# Designing a minibinder for an F5/8 type C domain-containing protein

The target is an F5/8 type C domain-containing protein from Opitutaceae bacterium TSB47.

Target sequence: MPDDIGPNIAFGKTHKSSDINMSGWDGGLTDGVWSSAKGSTYATGKSGKFPKAVTIDLEGKSTIAYIHTGVPKIGFTKTIEASISEDGENFTTVGKHDFKMGTENRHLYAFKPAAARYIRLTFLENHPKPGKGGYPAAHCFVSEVEVYGPKGSGPASDE

Starting binder: SRRARMLQRFRAAVLEAIQSMNDEQKRRMARLRQALSRHIRETMSEEDFAYLMSLLHRAIRGEISNDELLRALEALVARLDQ

A model of the two together, with the target as the first chain:
């Protein structure tokens, strides 16, 4: 993580999903906890029609430069595209990443500082399911989303 | 606006308070934050806002525990939701 980027402004913020979420798996996207547990992990619904998306409302415009997210060891989540918007209608892509399955792994989308109110994760593709066990192949899982400002955004706080 | 400044102060205090919270406490605070933000934006009295900010600042300073803070905030939200 970069130094001096201020607080995670996504903490406790609400979101809207393009797919009806798996029951009980819509509360963990921004609760400050990196987890694979129900209630603390986000999961899309079962639709196999990609792309799917989740959009977080930051509740106001902020200058941001980092989106930090990850996938848990469960599920088959692969390609996530991050985009940002001031108005919730016109989104600018800021990165795309292929996550590994079978292990918890995180990615930091770093981009030129820009004003945004909305953050969107677009799920473009999942890994092929290797066997019969586990969750259906179409669910996309996210452990947490964090959003930060550019370097120099941190509070000038000493002890 | 006045309510926008109240929201900004509240948001900053919450982000400071969660620095010492464990996972379960953070989950409780994330839910409380959503409800409290709605009340601040719409209907919260100056008296209730002052009480809210006092609770947060006391927890930040270590004068009350995080569990004491969370119980008081849950009670406040329950009253405000009536």
């Amino acid at each position: 993580m970069p130094d001096d980027i201020g607080p995670n402004i996504a903490f406790g913020k609400t979101h809207k999903s393009s797919d009806i979420n798996m029951s009980g798996w819509d509360g963990g996207l921004t609760d400050g906890v990196w987890s694979s547990a129900k209630g603390s992990t986000y999961a899309t619904g079962k639709s196999g029609k990609f792309p799917k998306a989740v959009t977080i409302d930051l509740e106001g415009k902020s200058t941001i430069a980092y989106i930090h997210t990850g996938v848990p060891k469960i599920g088959f989540t692969k390609t996530i595209e991050a985009s940002i918007s001031e108005d919730g209608e016109n989104f600018t892509t800021v990165g795309k990443h292929d996550f590994k399955m079978g292990t918890e792994n995180r990615h930091l989308y770093a981009f030129k500082p820009a004003a945004a109110r909305y953050i969107r994760l677009t799920f473009l593709e999942n890994h092929p399911k290797p066997g019969k066990g586990g969750y259906p192949a179409a669910h996309c899982f996210v452990s947490e989303v964090e959003v930060y400002g550019p370097k120099g955004s941190g509070p000038a706080s000493d002890e | 606006s006045r309510r926008a400044r109240m929201l900004q102060r509240f948001r900053a205090a919450v982000l400071e308070a969660i620095q010492s919270m464990n996972d379960e406490q953070k989950r409780r605070m994330a839910r409380l934050r959503q409800a409290l933000s709605r009340h601040i934006r719409e209907t919260m009295s100056e008296e209730d806002f002052a009480y809210l900010m006092s609770l947060l600042h006391r927890a930040i300073r270590g004068e009350i525990s995080n569990d004491e803070l969370l119980r008081a905030l849950e009670a406040l939200v329950a009253r405000l939701d009536q």

All structures and binding changes described here come from computation, not from experiment.

## R33Y

Does R33Y bind less well than the starting design?

Prediction: No, it binds better. In the binder's second helix, R33 forms a salt bridge with target E59 but sits near the positive target K13. Tyrosine hydrogen-bonds to both, plausibly gaining by removing the repulsion. This variant becomes the parent sequence.

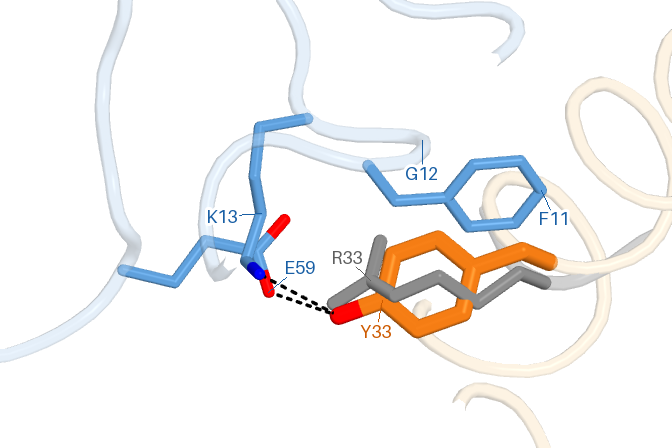
R33Y beside target F11, G12, K13 and E59, with the old side chain gray, the new one orange and target residues blue. In every panel, a dashed line is a polar contact in that particular model; the text goes by what most predictions agree on, which may be fewer bonds.

## Y33A

If the parent sequence acquires Y33A, which way does binding move?

Prediction: Downward. Alanine keeps no lasting contact with target G12, K13 or E59, suggesting that tyrosine contributes more than the removal of a charge. Y33 stays.

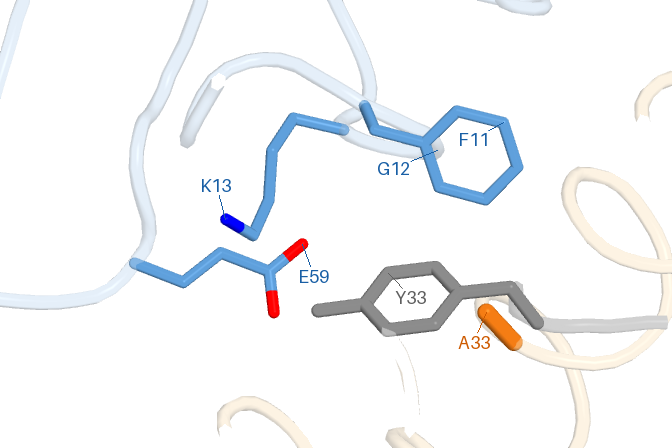
Y33A with target F11, G12, K13 and E59.

## D23E and Y33F

After D23E and Y33F, does binding go down?

Prediction: Yes, sharply, with no reliable bound structure. Phenylalanine lacks tyrosine's hydrogen-bonding hydroxyl, while glutamate lengthens a side chain resting against target V33. Either could be responsible, and neither is kept.

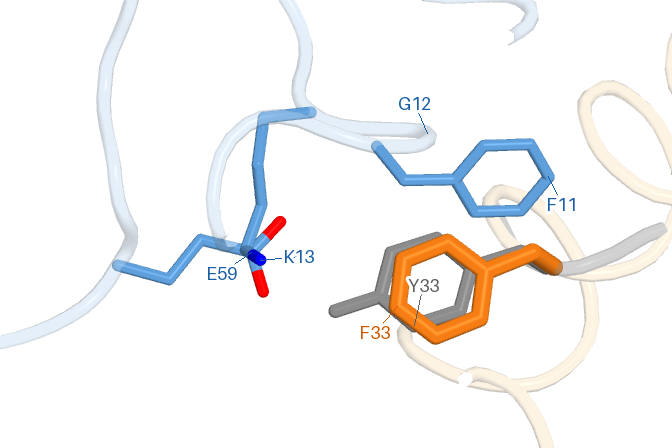
Y33F, overlaid on the parent's pose, with target F11, G12, K13 and E59.

## Y33W

Is Y33W a better, worse or equivalent binder?

Prediction: Much worse, with no dependable placement on the target. Tryptophan is bulkier and has no hydroxyl, so it may fit poorly between target K13 and E59. Y33 stays.

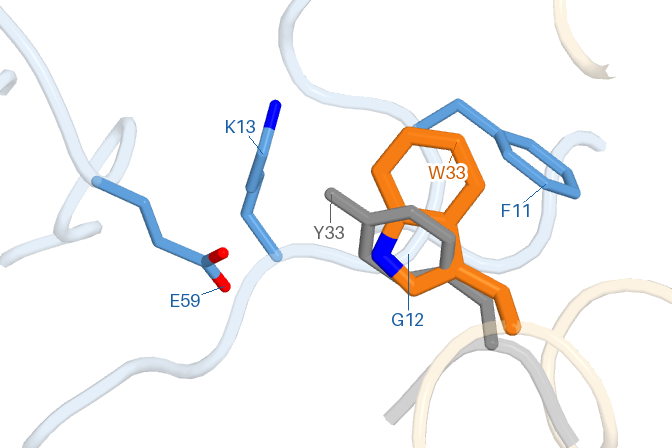
Y33W with target F11, G12, K13 and E59.

## L15F, I18V and Q34M

Would a colleague be right that L15F, I18V and Q34M together weaken binding?

Prediction: Yes, greatly. In the first helix, F15 still touches target P7 but loses target F11, which V18 still reaches. M34 gives up glutamine's hydrogen bond to the target G12 backbone, and binder Y33 loses its bond to target E59. No single change can be blamed, and all are dropped.

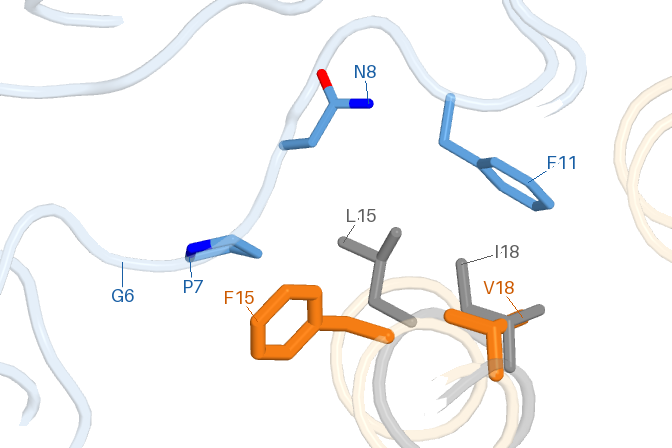
L15F and I18V with target G6, P7, N8 and F11.

## I18M

Does I18M improve the fit to the target?

Prediction: No, binding worsens greatly. Methionine still meets target F11, but binder M29 loses that ring, and binder R11 trades its salt bridge with target E59 for backbone hydrogen bonds. The longer side chain may disturb the surrounding packing. It is discarded.

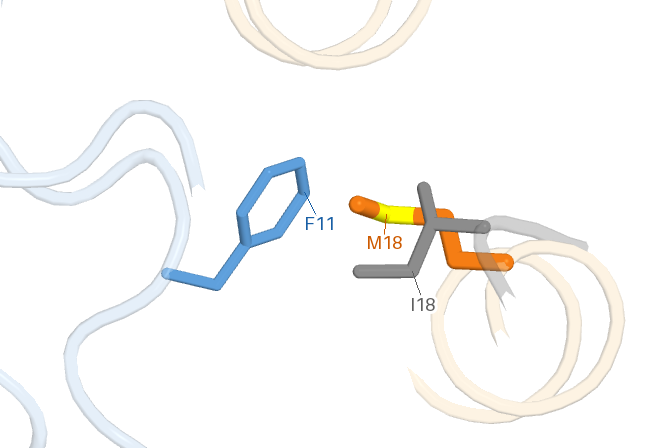
I18M with target F11.

## L15I and I18W

Does the L15I, I18W variant bind less well than the parent sequence?

Prediction: Yes, far less well, and its position on the target is uncertain. Both original residues touch target F11. Tryptophan may crowd that ring, though isoleucine's different branching could also matter. Neither is kept.

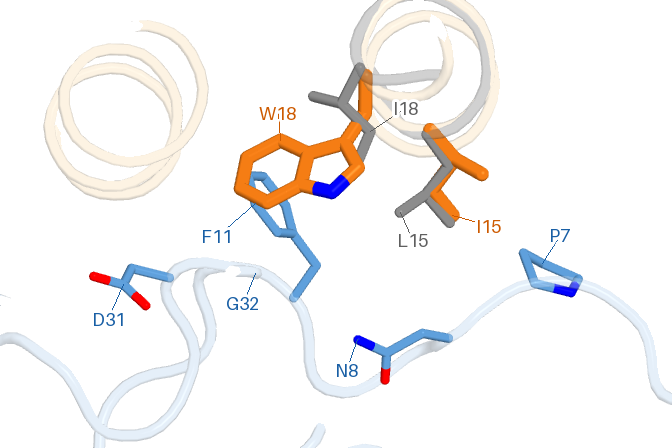
I18W and L15I, overlaid on the parent's pose, with target P7, N8, F11, D31 and G32.

## D23E and K26F

Where would D23E with K26F take binding?

Prediction: Steeply downward, leaving no trustworthy complex. Binder D23 touches target V33, and binder K26 grazes the loop around target D31 and G32. A rigid ring may suit that acidic spot less than lysine does, but its effect is inseparable from D23E. Both are dropped.

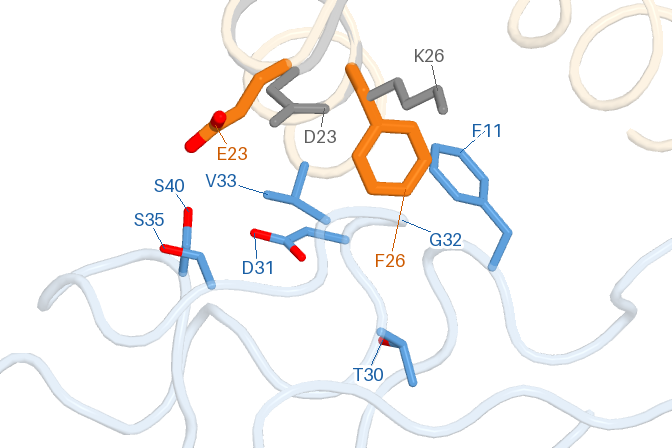
K26F and D23E, overlaid on the parent's pose, with target F11, T30, D31, G32, V33, S35 and S40.

## R11Q, L15A and R27K

Does binding fall after R11Q, L15A and R27K?

Prediction: No, it stays about level. Q11 gives up the salt bridge with target E59 but hydrogen-bonds to target K13 instead of repelling it. A15 retains only target P7, and K27 only the hydrogen bond to target S40. Gains and losses may cancel. The parent sequence stands.

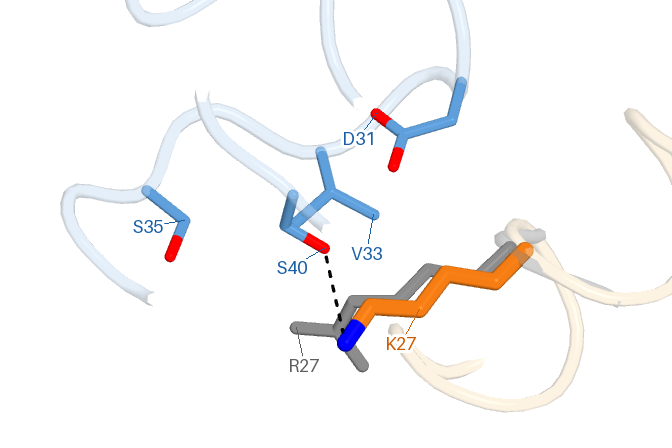
R27K with target D31, V33, S35 and S40.

## L15A, D23E and A30E

How do L15A, D23E and A30E rate together: better, worse or equivalent?

Prediction: Far worse, with no credible binding arrangement. Binder A30 nestles against target F11 and D31, where glutamate could bring both crowding and repulsion. However, L15A removes hydrophobic bulk, and D23E is again present. None carries forward.

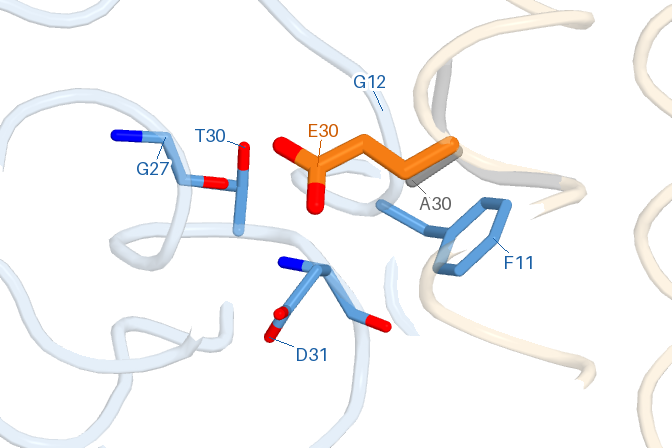
A30E, overlaid on the parent's pose, with target F11, G12, G27, T30 and D31.

## M29E

Is it true that M29E binds more poorly?

Prediction: Yes, much more poorly. Glutamate touches target F11, as methionine does, but shielding a charge from water against a nonpolar ring is probably costly. M29 stays.

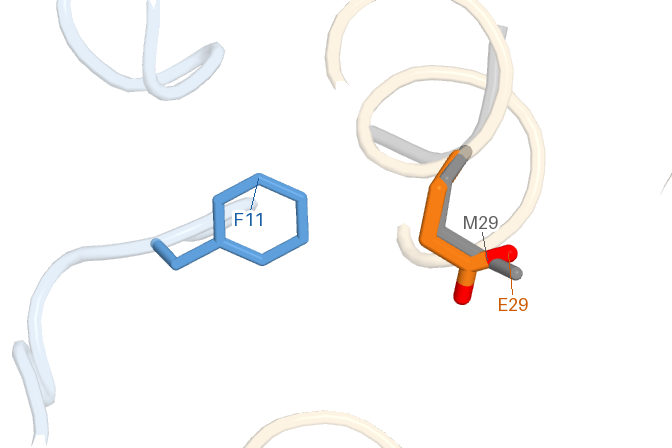
M29E with target F11.

## R11N and I18V

Do R11N and I18V make the interface more complementary?

Prediction: Yes, binding improves. N11 forgoes the salt bridge with target E59 and replaces a like-charge encounter with target K13 by a hydrogen bond. The smaller V18 holds target F11, while binder L15 now also reaches target I9. Charge relief and better packing may both help. This variant becomes the parent sequence.

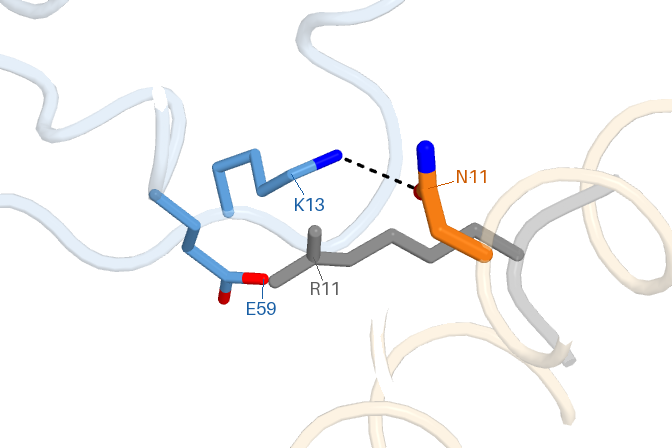
R11N with target K13 and E59.

## Q34R and A35E

Is binding weaker with Q34R and A35E?

Prediction: No, it is about the same. R34 keeps target T14 but loses the hydrogen bond to the target G12 backbone, suggesting that bond is dispensable. Binder position 35 has no lasting target contact either way. The parent sequence stands.

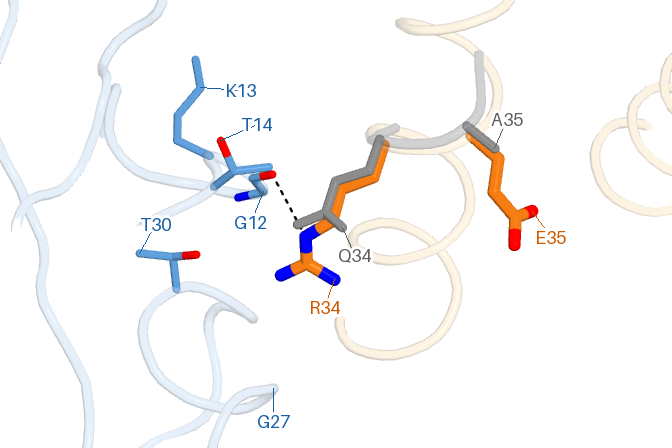
Q34R and A35E with target G12, K13, T14, G27 and T30.

## Q34R and T43N

Suppose the parent sequence gains Q34R and T43N: which way does binding go?

Prediction: Essentially nowhere. R34 lies against target G12 and T14, perhaps making up for glutamine's hydrogen bond. Neither T43 nor N43 in the binder engages the target steadily. This pair is not adopted.

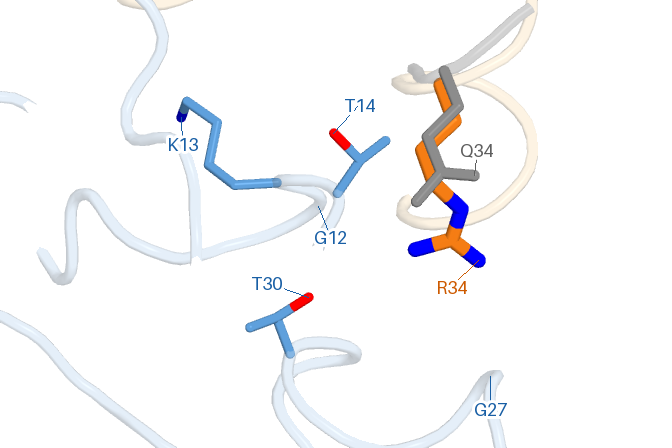
Q34R with target G12, K13, T14, G27 and T30.

## L15K and K26R

Does binding drop with L15K and K26R?

Prediction: Yes, steeply, and no convincing complex emerges. Lysine puts a charge where binder L15 covers the nonpolar target P7, I9 and F11. That seems the likelier problem, although arginine also adds bulk beside target G32. Both are discarded.

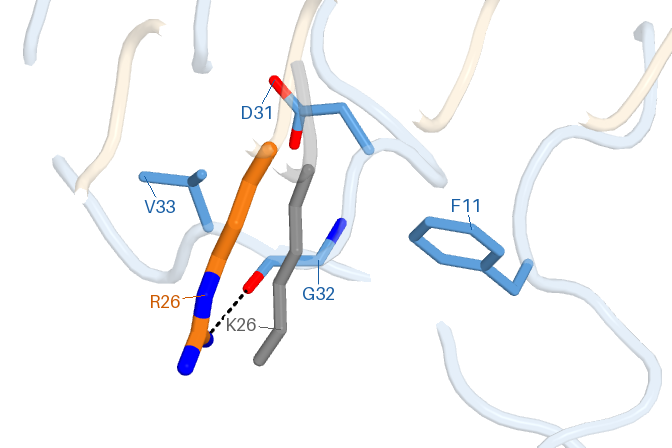
K26R with target F11, D31, G32 and V33.

## Q19P, Q34R and R41A

With Q19P, Q34R and R41A, is the binder better, worse or equivalent?

Prediction: Better. R34 again touches target T14 without glutamine's hydrogen bond. A41 removes a marginal contact with target E59, and binder position 19 has no steady contact before or after. These contacts do not explain the gain, and no change can take individual credit. All enter the parent sequence.

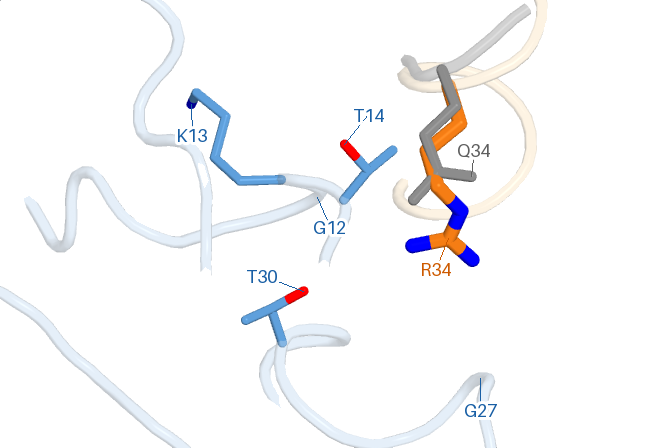
Q34R with target G12, K13, T14, G27 and T30.

## M29D

Would you be right to expect poorer binding from M29D?

Prediction: Yes, far poorer, with no reliable bound structure. Like glutamate, aspartate replaces methionine's nonpolar contact with a charge beside target F11, probably at a similar cost, and it has less reach. M29 stays.

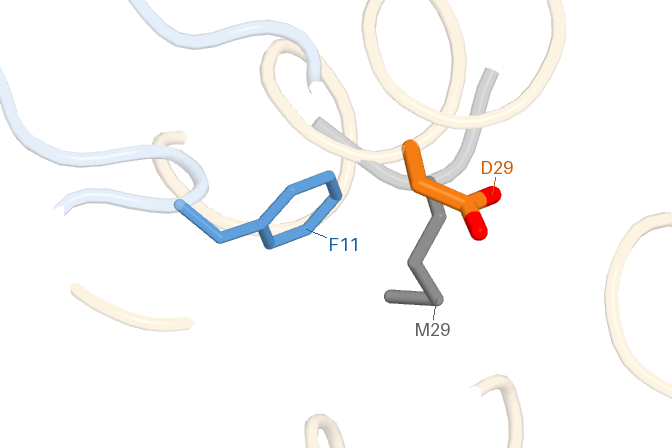
M29D, overlaid on the parent's pose, with target F11.

## The final design

The best design carries R11N, I18V, Q19P, R33Y, Q34R and R41A. It has a confidently modelled interface and is predicted to bind far better than the starting design.

Final binder: SRRARMLQRFNAAVLEAVPSMNDEQKRRMARLYRALSRHIAETMSEEDFAYLMSLLHRAIRGEISNDELLRALEALVARLDQ

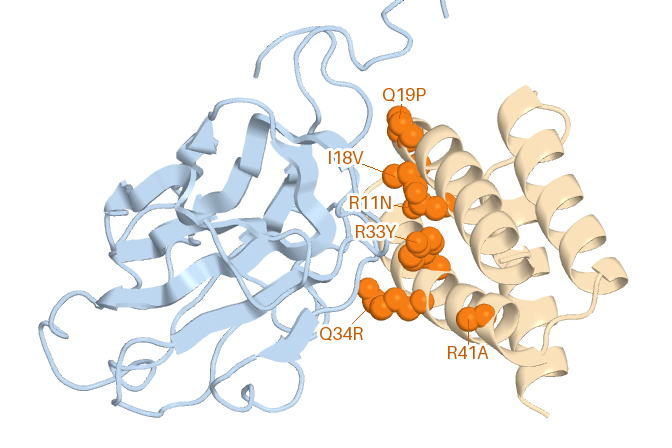
The final complex, with the target pale blue, the binder pale orange and side chains that differ from the start as orange spheres.

## What this target wants

The predictions favor a close nonpolar fit around target F11, supplied by binder V14, V18, M29 and A30, with binder L15 covering target P7 and I9. At binder position 18 they favor valine or isoleucine over longer or bulkier side chains. At binder position 29 they favor methionine and strongly disfavor acids.

Beside target K13 and E59, the predictions favor neutral hydrogen-bonding groups over arginine. Tyrosine at binder position 33 is the clearest case, outperforming arginine, alanine and tryptophan. Asparagine at binder position 11 fits the pattern, though it is tested only alongside I18V. Binder position 34 accepts glutamine or arginine against target T14.

Binder D23 and K26 meet target V33 and G32 and are safest left alone. Every variant changing either, or putting a charge at binder position 15 or 30, is predicted to bind far worse, although each carries other changes too.